# Antibody Fv variants against tick janus-B

The target was sex-regulated protein janus-B from Ixodidae.

Target sequence: MSECSSLESIPEVKLDNGRFKYVLIKVHDKSDPDRTKLLVRGSASATYHADIYEREMSKIESNAELETECLGGGRIIHNPDCGEIKVFGYSQGYGQADHSKAVEILKRNFPEYTSITWSNEGY

Starting Fv, with the heavy chain (HC) and light chain (LC) each numbered sequentially: VH: QVQLVQSGAEVKKPGASVKVSCKASGYTSTKNIIHWVRQAPGQGLEWVGWINPNNGVAFYAQKFRGRVTMTRDTSISTAYMELSRLRSDDTAVYYCARFTPLKRSVYFFYDPWGRGTLVTVSS VL: QAVLTQPPSVSGAPGQRVTISCTGSSSNLGAGIVVHWYQQLPGTAPKLLIYENNRRPSGVPDRFSGSKSGTSASLAITGLQAEDEADYYCQSEDDITDISVFGGGTQLTVL

Folding the sequences together gives this model.
Amino acid sequence: MSECSSLESIPEVKLDNGRFKYVLIKVHDKSDPDRTKLLVRGSASATYHADIYEREMSKIESNAELETECLGGGRIIHNPDCGEIKVFGYSQGYGQADHSKAVEILKRNFPEYTSITWSNEGY
Amino acid sequence: QVQLVQSGAEVKKPGASVKVSCKASGYTSTKNIIHWVRQAPGQGLEWVGWINPNNGVAFYAQKFRGRVTMTRDTSISTAYMELSRLRSDDTAVYYCARFTPLKRSVYFFYDPWGRGTLVTVSS
Amino acid sequence: QAVLTQPPSVSGAPGQRVTISCTGSSSNLGAGIVVHWYQQLPGTAPKLLIYENNRRPSGVPDRFSGSKSGTSASLAITGLQAEDEADYYCQSEDDITDISVFGGGTQLTVL
Repeated sequence: MSECSSLESIPEVKLDNGRFKYVLIKVHDKSDPDRTKLLVRGSASATYHADIYEREMSKIESNAELETECLGGGRIIHNPDCGEIKVFGYSQGYGQADHSKAVEILKRNFPEYTSITWSNEGY
Repeated sequence: QVQLVQSGAEVKKPGASVKVSCKASGYTSTKNIIHWVRQAPGQGLEWVGWINPNNGVAFYAQKFRGRVTMTRDTSISTAYMELSRLRSDDTAVYYCARFTPLKRSVYFFYDPWGRGTLVTVSS
Repeated sequence: QAVLTQPPSVSGAPGQRVTISCTGSSSNLGAGIVVHWYQQLPGTAPKLLIYENNRRPSGVPDRFSGSKSGTSASLAITGLQAEDEADYYCQSEDDITDISVFGGGTQLTVL
């Protein structure tokens, strides 16, 4: 059996390549309001933003001390060959994520990339 | 039990603006997206857009961009839709609806709906 | 114009079975995309009737059922009653544009 993930062990970023839906997730420790983490999660196989969030929530909240919240969604274009990421769009159900926060997270996780940008324009 | 209470009917002349309100009563969460849908006499339902009342971010159907503005006042749990430069074909019942899952569903749908606000545009 | 296609009207006698179709494209009613149905009684707001293709919210009788196959969905009403006379709308989300789309509505008449 795998262990429940600790807050510290949860990766900040999980993305596919290409164009896909993403969600911005807040994870917090129920016992310590100062212990939080923001996650960027994108999946090319997801039909709905909820498919991404619910899968991540199920994994993370298997640790009873952790709680999650979806802070909105959008889409990402991820071109690793060119070192490029573009963050845009929204979720009908979760709303538009704060893409500038997603980009802050992506920049520190892909420091070699030449272009990591965001737009609040639609599609 | 959540109810959405909308402002009363309005009669406007072409070129004017109208602002319709939608107050949530009962349990309210600023995380639920409020959608606006209209129905012209004898016609079907037409999606206008949505607002996230938590952060005030809105998105509009292309047909209405430039004429519609959605806002909210969290202190009174109220969302607003304002439509400007009214034309006679804007005559419709304007509904607000909460876009949210039921307890045992992860997918979003419209429940509940407000009773609607009839906006009549005539010279 | 409605994005999802429904027949403009259907009719049936009390006690009979009727079906209402809803047809879309791969992007708005294809594999993995769910459909919801709303009932609008005369002079009232729409009310959720069927969600997630075939599930009923509390208070909706089991004579209402839904199904989906390919890019088509169907609402079935058995044991038709006079109070079922209403307009019925299907709704989904387009997987390319992330917008909410409705069918044109079907007026059910109980004869």

All structures were computed rather than measured, so every effect on binding is a prediction.

## LC CDR3 and the HC contacts around target G93

The first variant combined LC E93G with LC D95N, and its predicted affinity was far lower than that of the start. LC E93 had rested against target Y48 and Q92, while LC D95 had formed a salt bridge with target K21 and a backbone hydrogen bond to target R75. With both acids gone, the Fv could not be placed reliably. Lost packing, lost charge or a more flexible loop could each have been responsible.

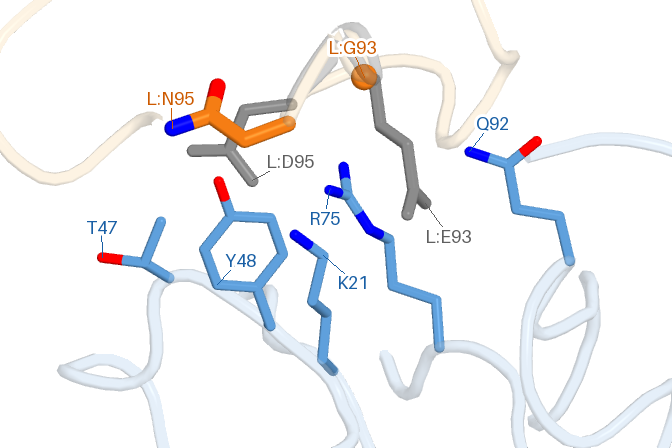
LC E93G and D95N near target K21, T47, Y48, R75 and Q92, with old side chains gray, new ones orange and target residues blue. Throughout, dashed lines are the polar contacts of just the one model drawn; only those that persist from model to model count as bonds in the text.

HC I33Q was far inferior to the start by the score. The isoleucine in CDR1 had packed against target G93 and Y94, whereas glutamine gave no dependable model of the complex. A polar amide was probably a poor replacement for hydrocarbon against a glycine and an aromatic residue.

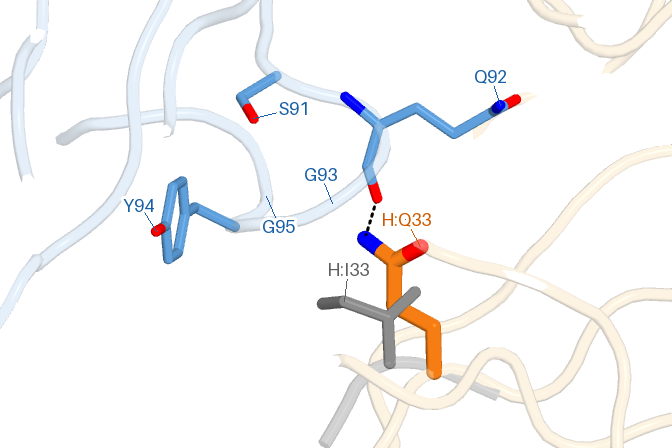
HC I33Q beside target residues S91 through G95.

With HC F99H, in CDR3, predicted affinity was much lower. Phenylalanine had covered target Q92 and G93, and the histidine variant had no well-defined binding mode. Keeping a flat ring was apparently not enough when that ring was smaller and more polar.

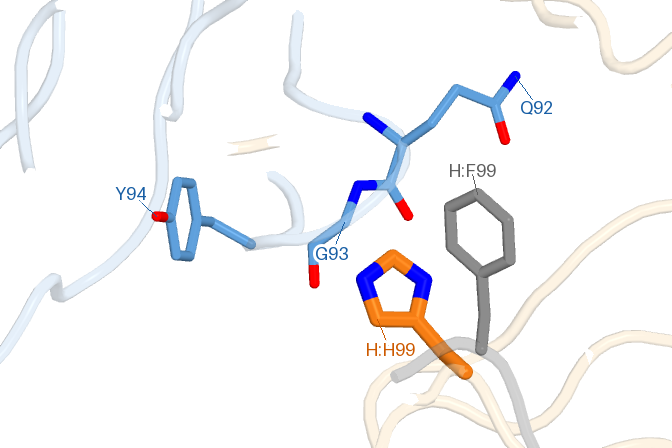
HC F99H, overlaid on the earlier design's pose, with target Q92, G93 and Y94.

LC I99T left predicted affinity about the same, so the start remained the running best. Both side chains only grazed target Y90 and Q92, which may explain the tolerance. LC D98 lost its backbone hydrogen bond to target Q92 at no evident cost.

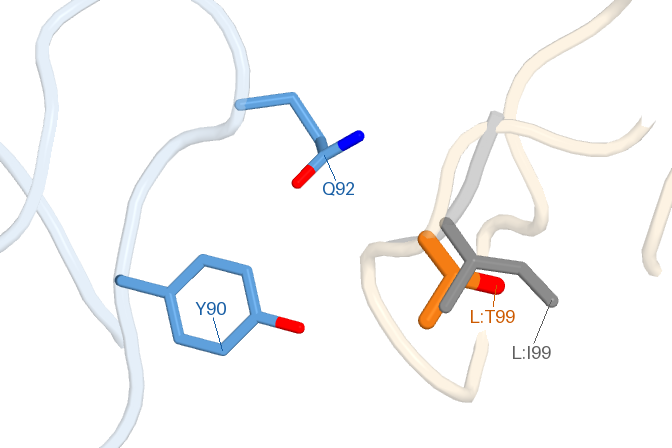
LC I99T near target Y90 and Q92.

HC I33L gave a far higher predicted affinity and became the running best. Leucine kept the packing against target G93 and Y94 and extended it to G95. Elsewhere, LC S100 gained a hydrogen bond to target Q92, while LC D98 lost its backbone bond to that residue. Leucine branches one carbon farther from the backbone than isoleucine, which probably let the same nonpolar bulk fit this glycine-rich loop more closely.

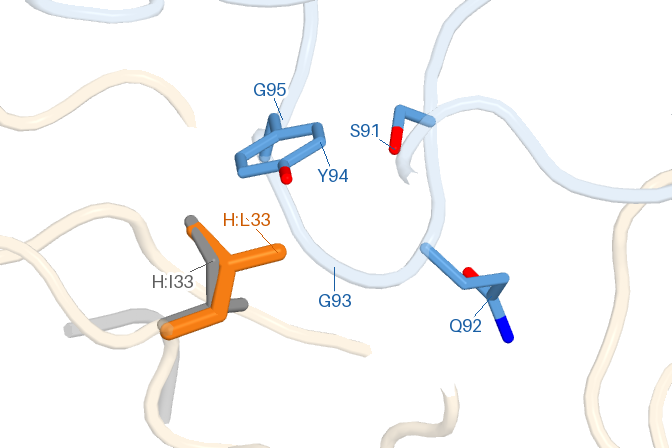
HC I33L alongside target S91 through G95.

On this new background, HC L33P was far inferior by the score. Where leucine had spanned target G93, Y94 and G95, proline yielded no trustworthy arrangement. Its ring likely lacked the reach, and it may also have distorted the CDR1 backbone.

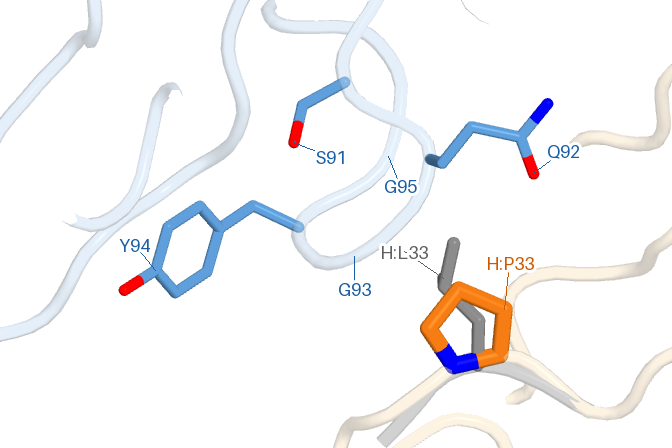
HC L33P with target residues S91 through G95.

Predicted affinity was also far lower for HC F99E. The phenyl ring that had lain against target Q92 and G93 was gone, and the placement of the Fv became uncertain. Glutamate would presumably have had to shed water there without a positive partner to compensate.

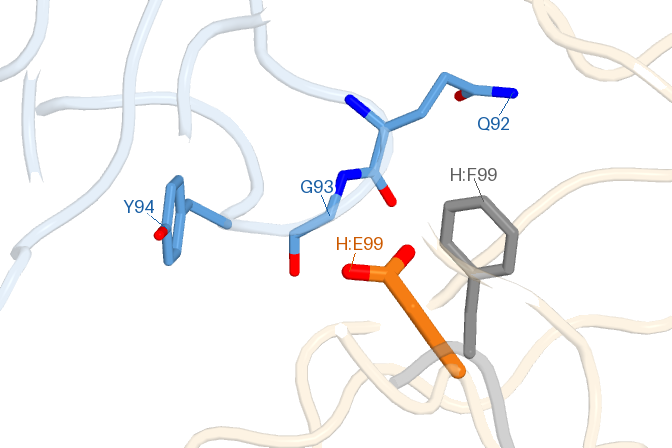
HC F99E, superimposed on the earlier design's pose, near target Q92, G93 and Y94.

LC I96D was level with the running best by the score and was not kept. Either residue made only marginal contact with target R19, R75 and Y123. Neighboring LC D95 gained a salt bridge with target R75, but neither that nor the added negative charge brought a net benefit.

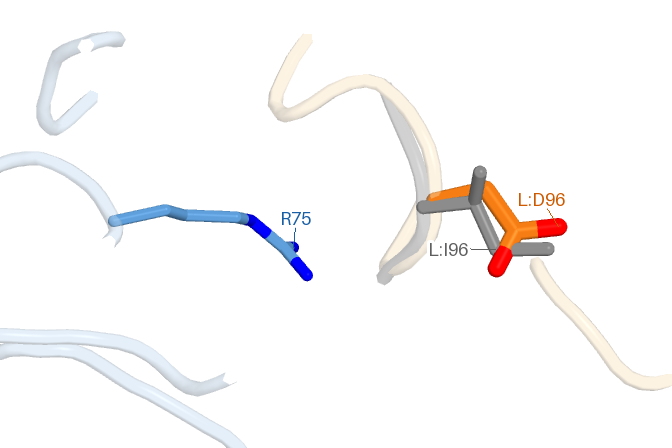
LC I96D next to target R75.

LC S100T raised predicted affinity and joined HC L33 in the running best. Threonine preserved serine's hydrogen bond to target Q92. In addition, framework residue HC W47 now packed against target Q92, and HC F59 against target G122. The extra methyl group may have steadied the region where the two chains met the target.

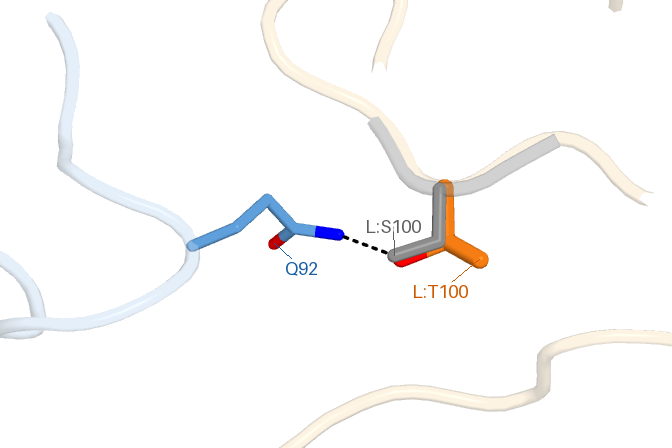
LC S100T beside target Q92.

HC L33D was far inferior to the updated running best by the score. Leucine's contacts with target G93, Y94 and G95 gave way to a complex that could not be modeled with confidence. As with glutamine, the result suggested that this site disfavored polar groups, and aspartate was also charged.

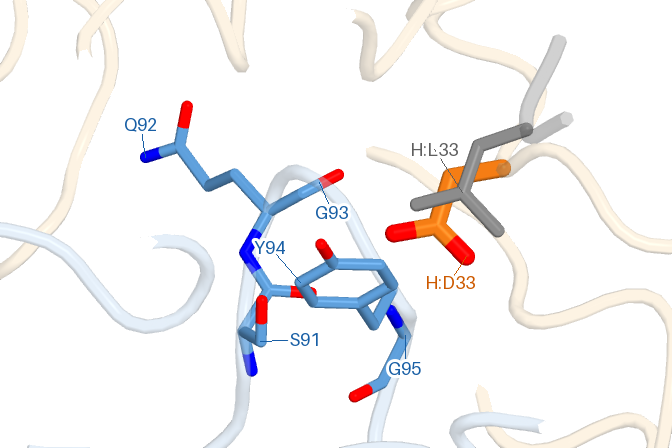
HC L33D facing target S91 through G95.

For HC F99L, predicted affinity was much lower. Leucine still met target G93 but lost phenylalanine's contact with target Q92, and HC F59 no longer packed against target G122. Together with the histidine and glutamate variants, this implied that the position needed both the breadth and the nonpolar character of the phenyl ring.

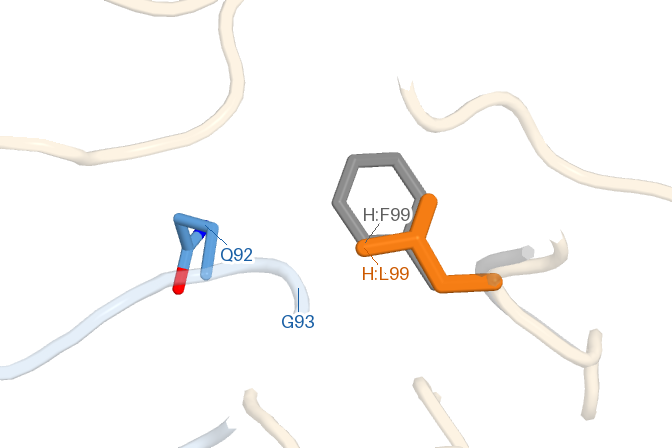
HC F99L with target Q92 and G93.

## HC CDR2 and the surface around the target helix

HC N52Y, in CDR2, proved far inferior by the score. Asparagine had only brushed target Y94, and tyrosine instead brushed target E69, while HC F59 lost its packing against target G122. The bulky ring may have disturbed CDR2, but these small contact changes did not explain so large a drop.

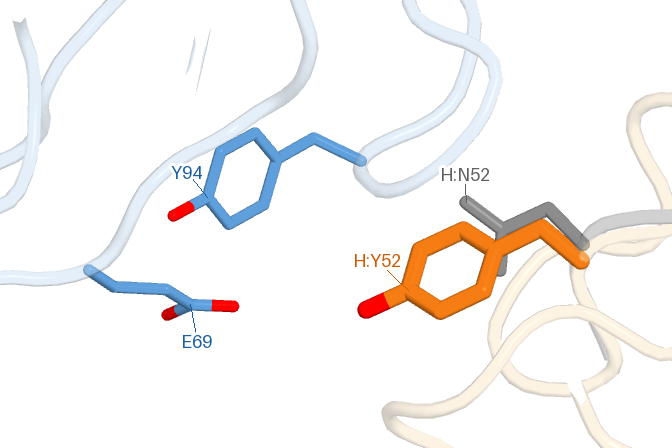
HC N52Y near target E69 and Y94.

Pairing HC V106F with LC I33V lowered predicted affinity. HC V106 had packed against A50 and E54 of the target helix, and phenylalanine retained only E54. At LC position 33, valine stayed in faint contact with target T47 and Y48, as isoleucine had. LC I96 gained a backbone hydrogen bond to target R75. A poorer fit on the helix was a plausible cause, although neither swap was tested alone.

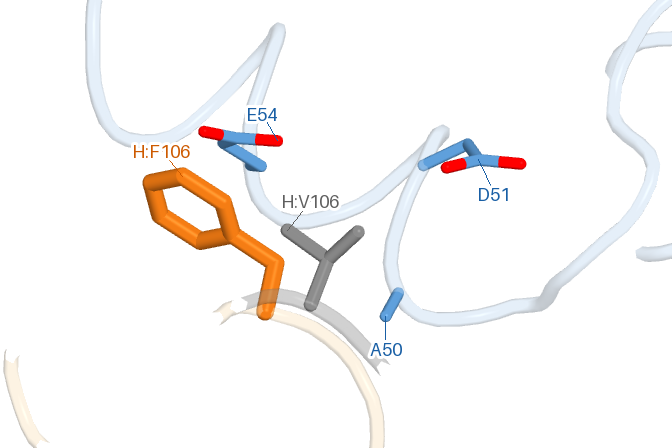
HC V106F against target A50, D51 and E54.

The variant carrying HC P101K and LC I33M was superior by the score, and both swaps entered the running best. Proline had made no lasting contact, whereas lysine packed against target A50 and formed a salt bridge with target E54. The longer, unbranched methionine settled against target T47 and Y48, which isoleucine had hardly reached. HC V106 also gained packing with target D51, and LC D98 a backbone hydrogen bond to target Y90. Both swaps added chemically sensible contacts, so their shares of the gain could not be separated.

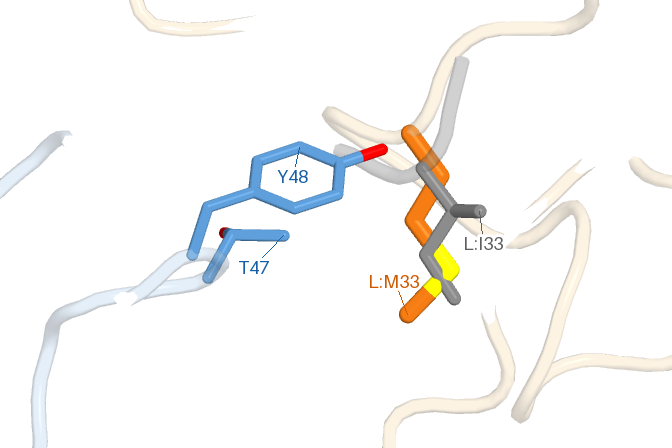
LC I33M beside target T47 and Y48.

## The target Y90 to Q96 loop and the helix face

Predicted affinity was lower when HC L33F was combined with HC H35E. Phenylalanine kept target Y94 and G95 but gave up G93. Histidine had packed against target Q92 and hydrogen-bonded to its backbone, while glutamate made a hydrogen bond to that residue without the packing. LC I99 gained contact with target Y90, but HC W50 lost target Q96 and LC D98 lost its backbone bond to target Y90. Either the larger ring or the new charge could have loosened the fit.

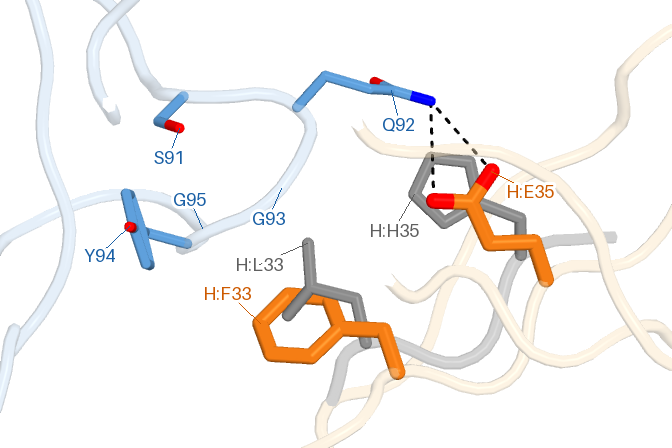
HC L33F and H35E around target S91 through G95.

HC K101A together with HC V106G was far inferior by the score. Alanine lost both the packing against target A50 and the salt bridge with target E54. Glycine merely skimmed those two residues, whereas valine had packed against them and target D51. Shortening both side chains stripped away much of the contact with the helix, which probably accounted for the drop.

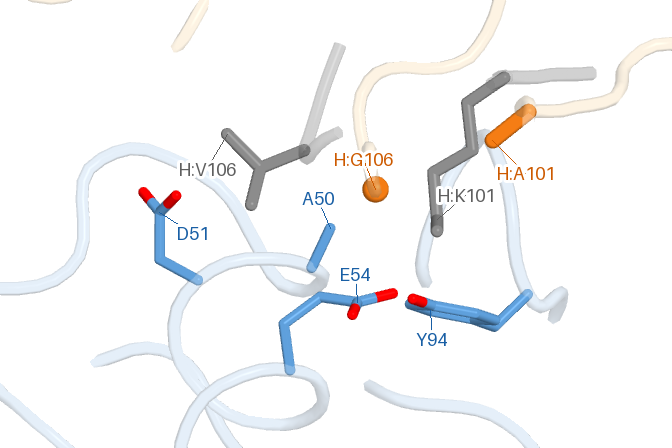
HC K101A and V106G near target A50, D51, E54 and Y94.

With LC I99Y, predicted affinity was essentially unchanged, and the swap was not carried forward. Tyrosine packed against target Y90, where isoleucine had only lightly touched target Y90 and Q92. However, LC D98 lost its backbone hydrogen bond to target Y90, and the two effects may have canceled.

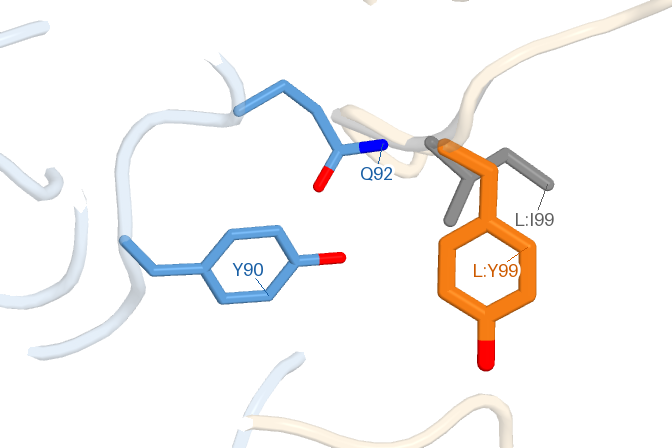
LC I99Y alongside target Y90 and Q92.

## The whole interface

The overall best design carried HC I33L, HC P101K, LC I33M and LC S100T. Its predicted affinity was far higher than that of the start, and its interface was modeled with confidence.

Final sequence: VH: QVQLVQSGAEVKKPGASVKVSCKASGYTSTKNLIHWVRQAPGQGLEWVGWINPNNGVAFYAQKFRGRVTMTRDTSISTAYMELSRLRSDDTAVYYCARFTKLKRSVYFFYDPWGRGTLVTVSS VL: QAVLTQPPSVSGAPGQRVTISCTGSSSNLGAGMVVHWYQQLPGTAPKLLIYENNRRPSGVPDRFSGSKSGTSASLAITGLQAEDEADYYCQSEDDITDITVFGGGTQLTVL

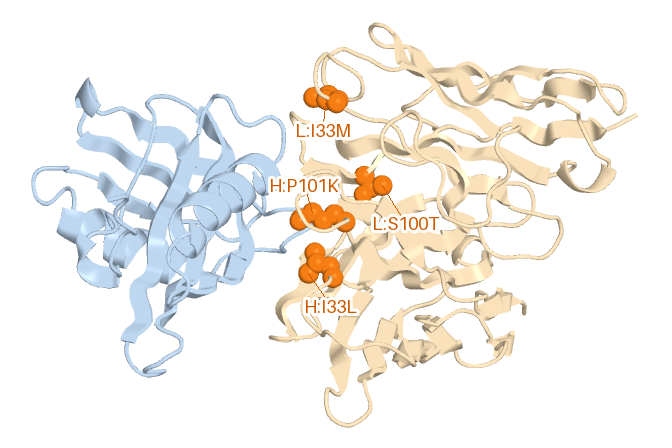
The whole final complex, with the target pale blue, the binder pale orange and side chains that differ from the start as orange spheres.

The predictions favored well-fitted nonpolar side chains on target Q92 to G95: leucine at HC 33 and phenylalanine at HC 99. Around these, the best model had HC H35, HC W50 and LC T100 hydrogen-bonding to target Q92, while the acids LC D95 and D98 met the basic patch of target K21 and R75. On the evidence of paired swaps, the predictions also favored lysine at HC 101 opposite target E54, compact valine at HC 106 on the helix, and methionine at LC 33 against target T47 and Y48.

LC 96 and 99 tolerated the swaps tried without benefiting. The predictions argued against polar residues or proline at HC 33, smaller or charged replacements for HC F99, and tyrosine at HC 52. They also disfavored removing the LC E93 and D95 acids together, or trimming HC 101 and 106 back from the helix.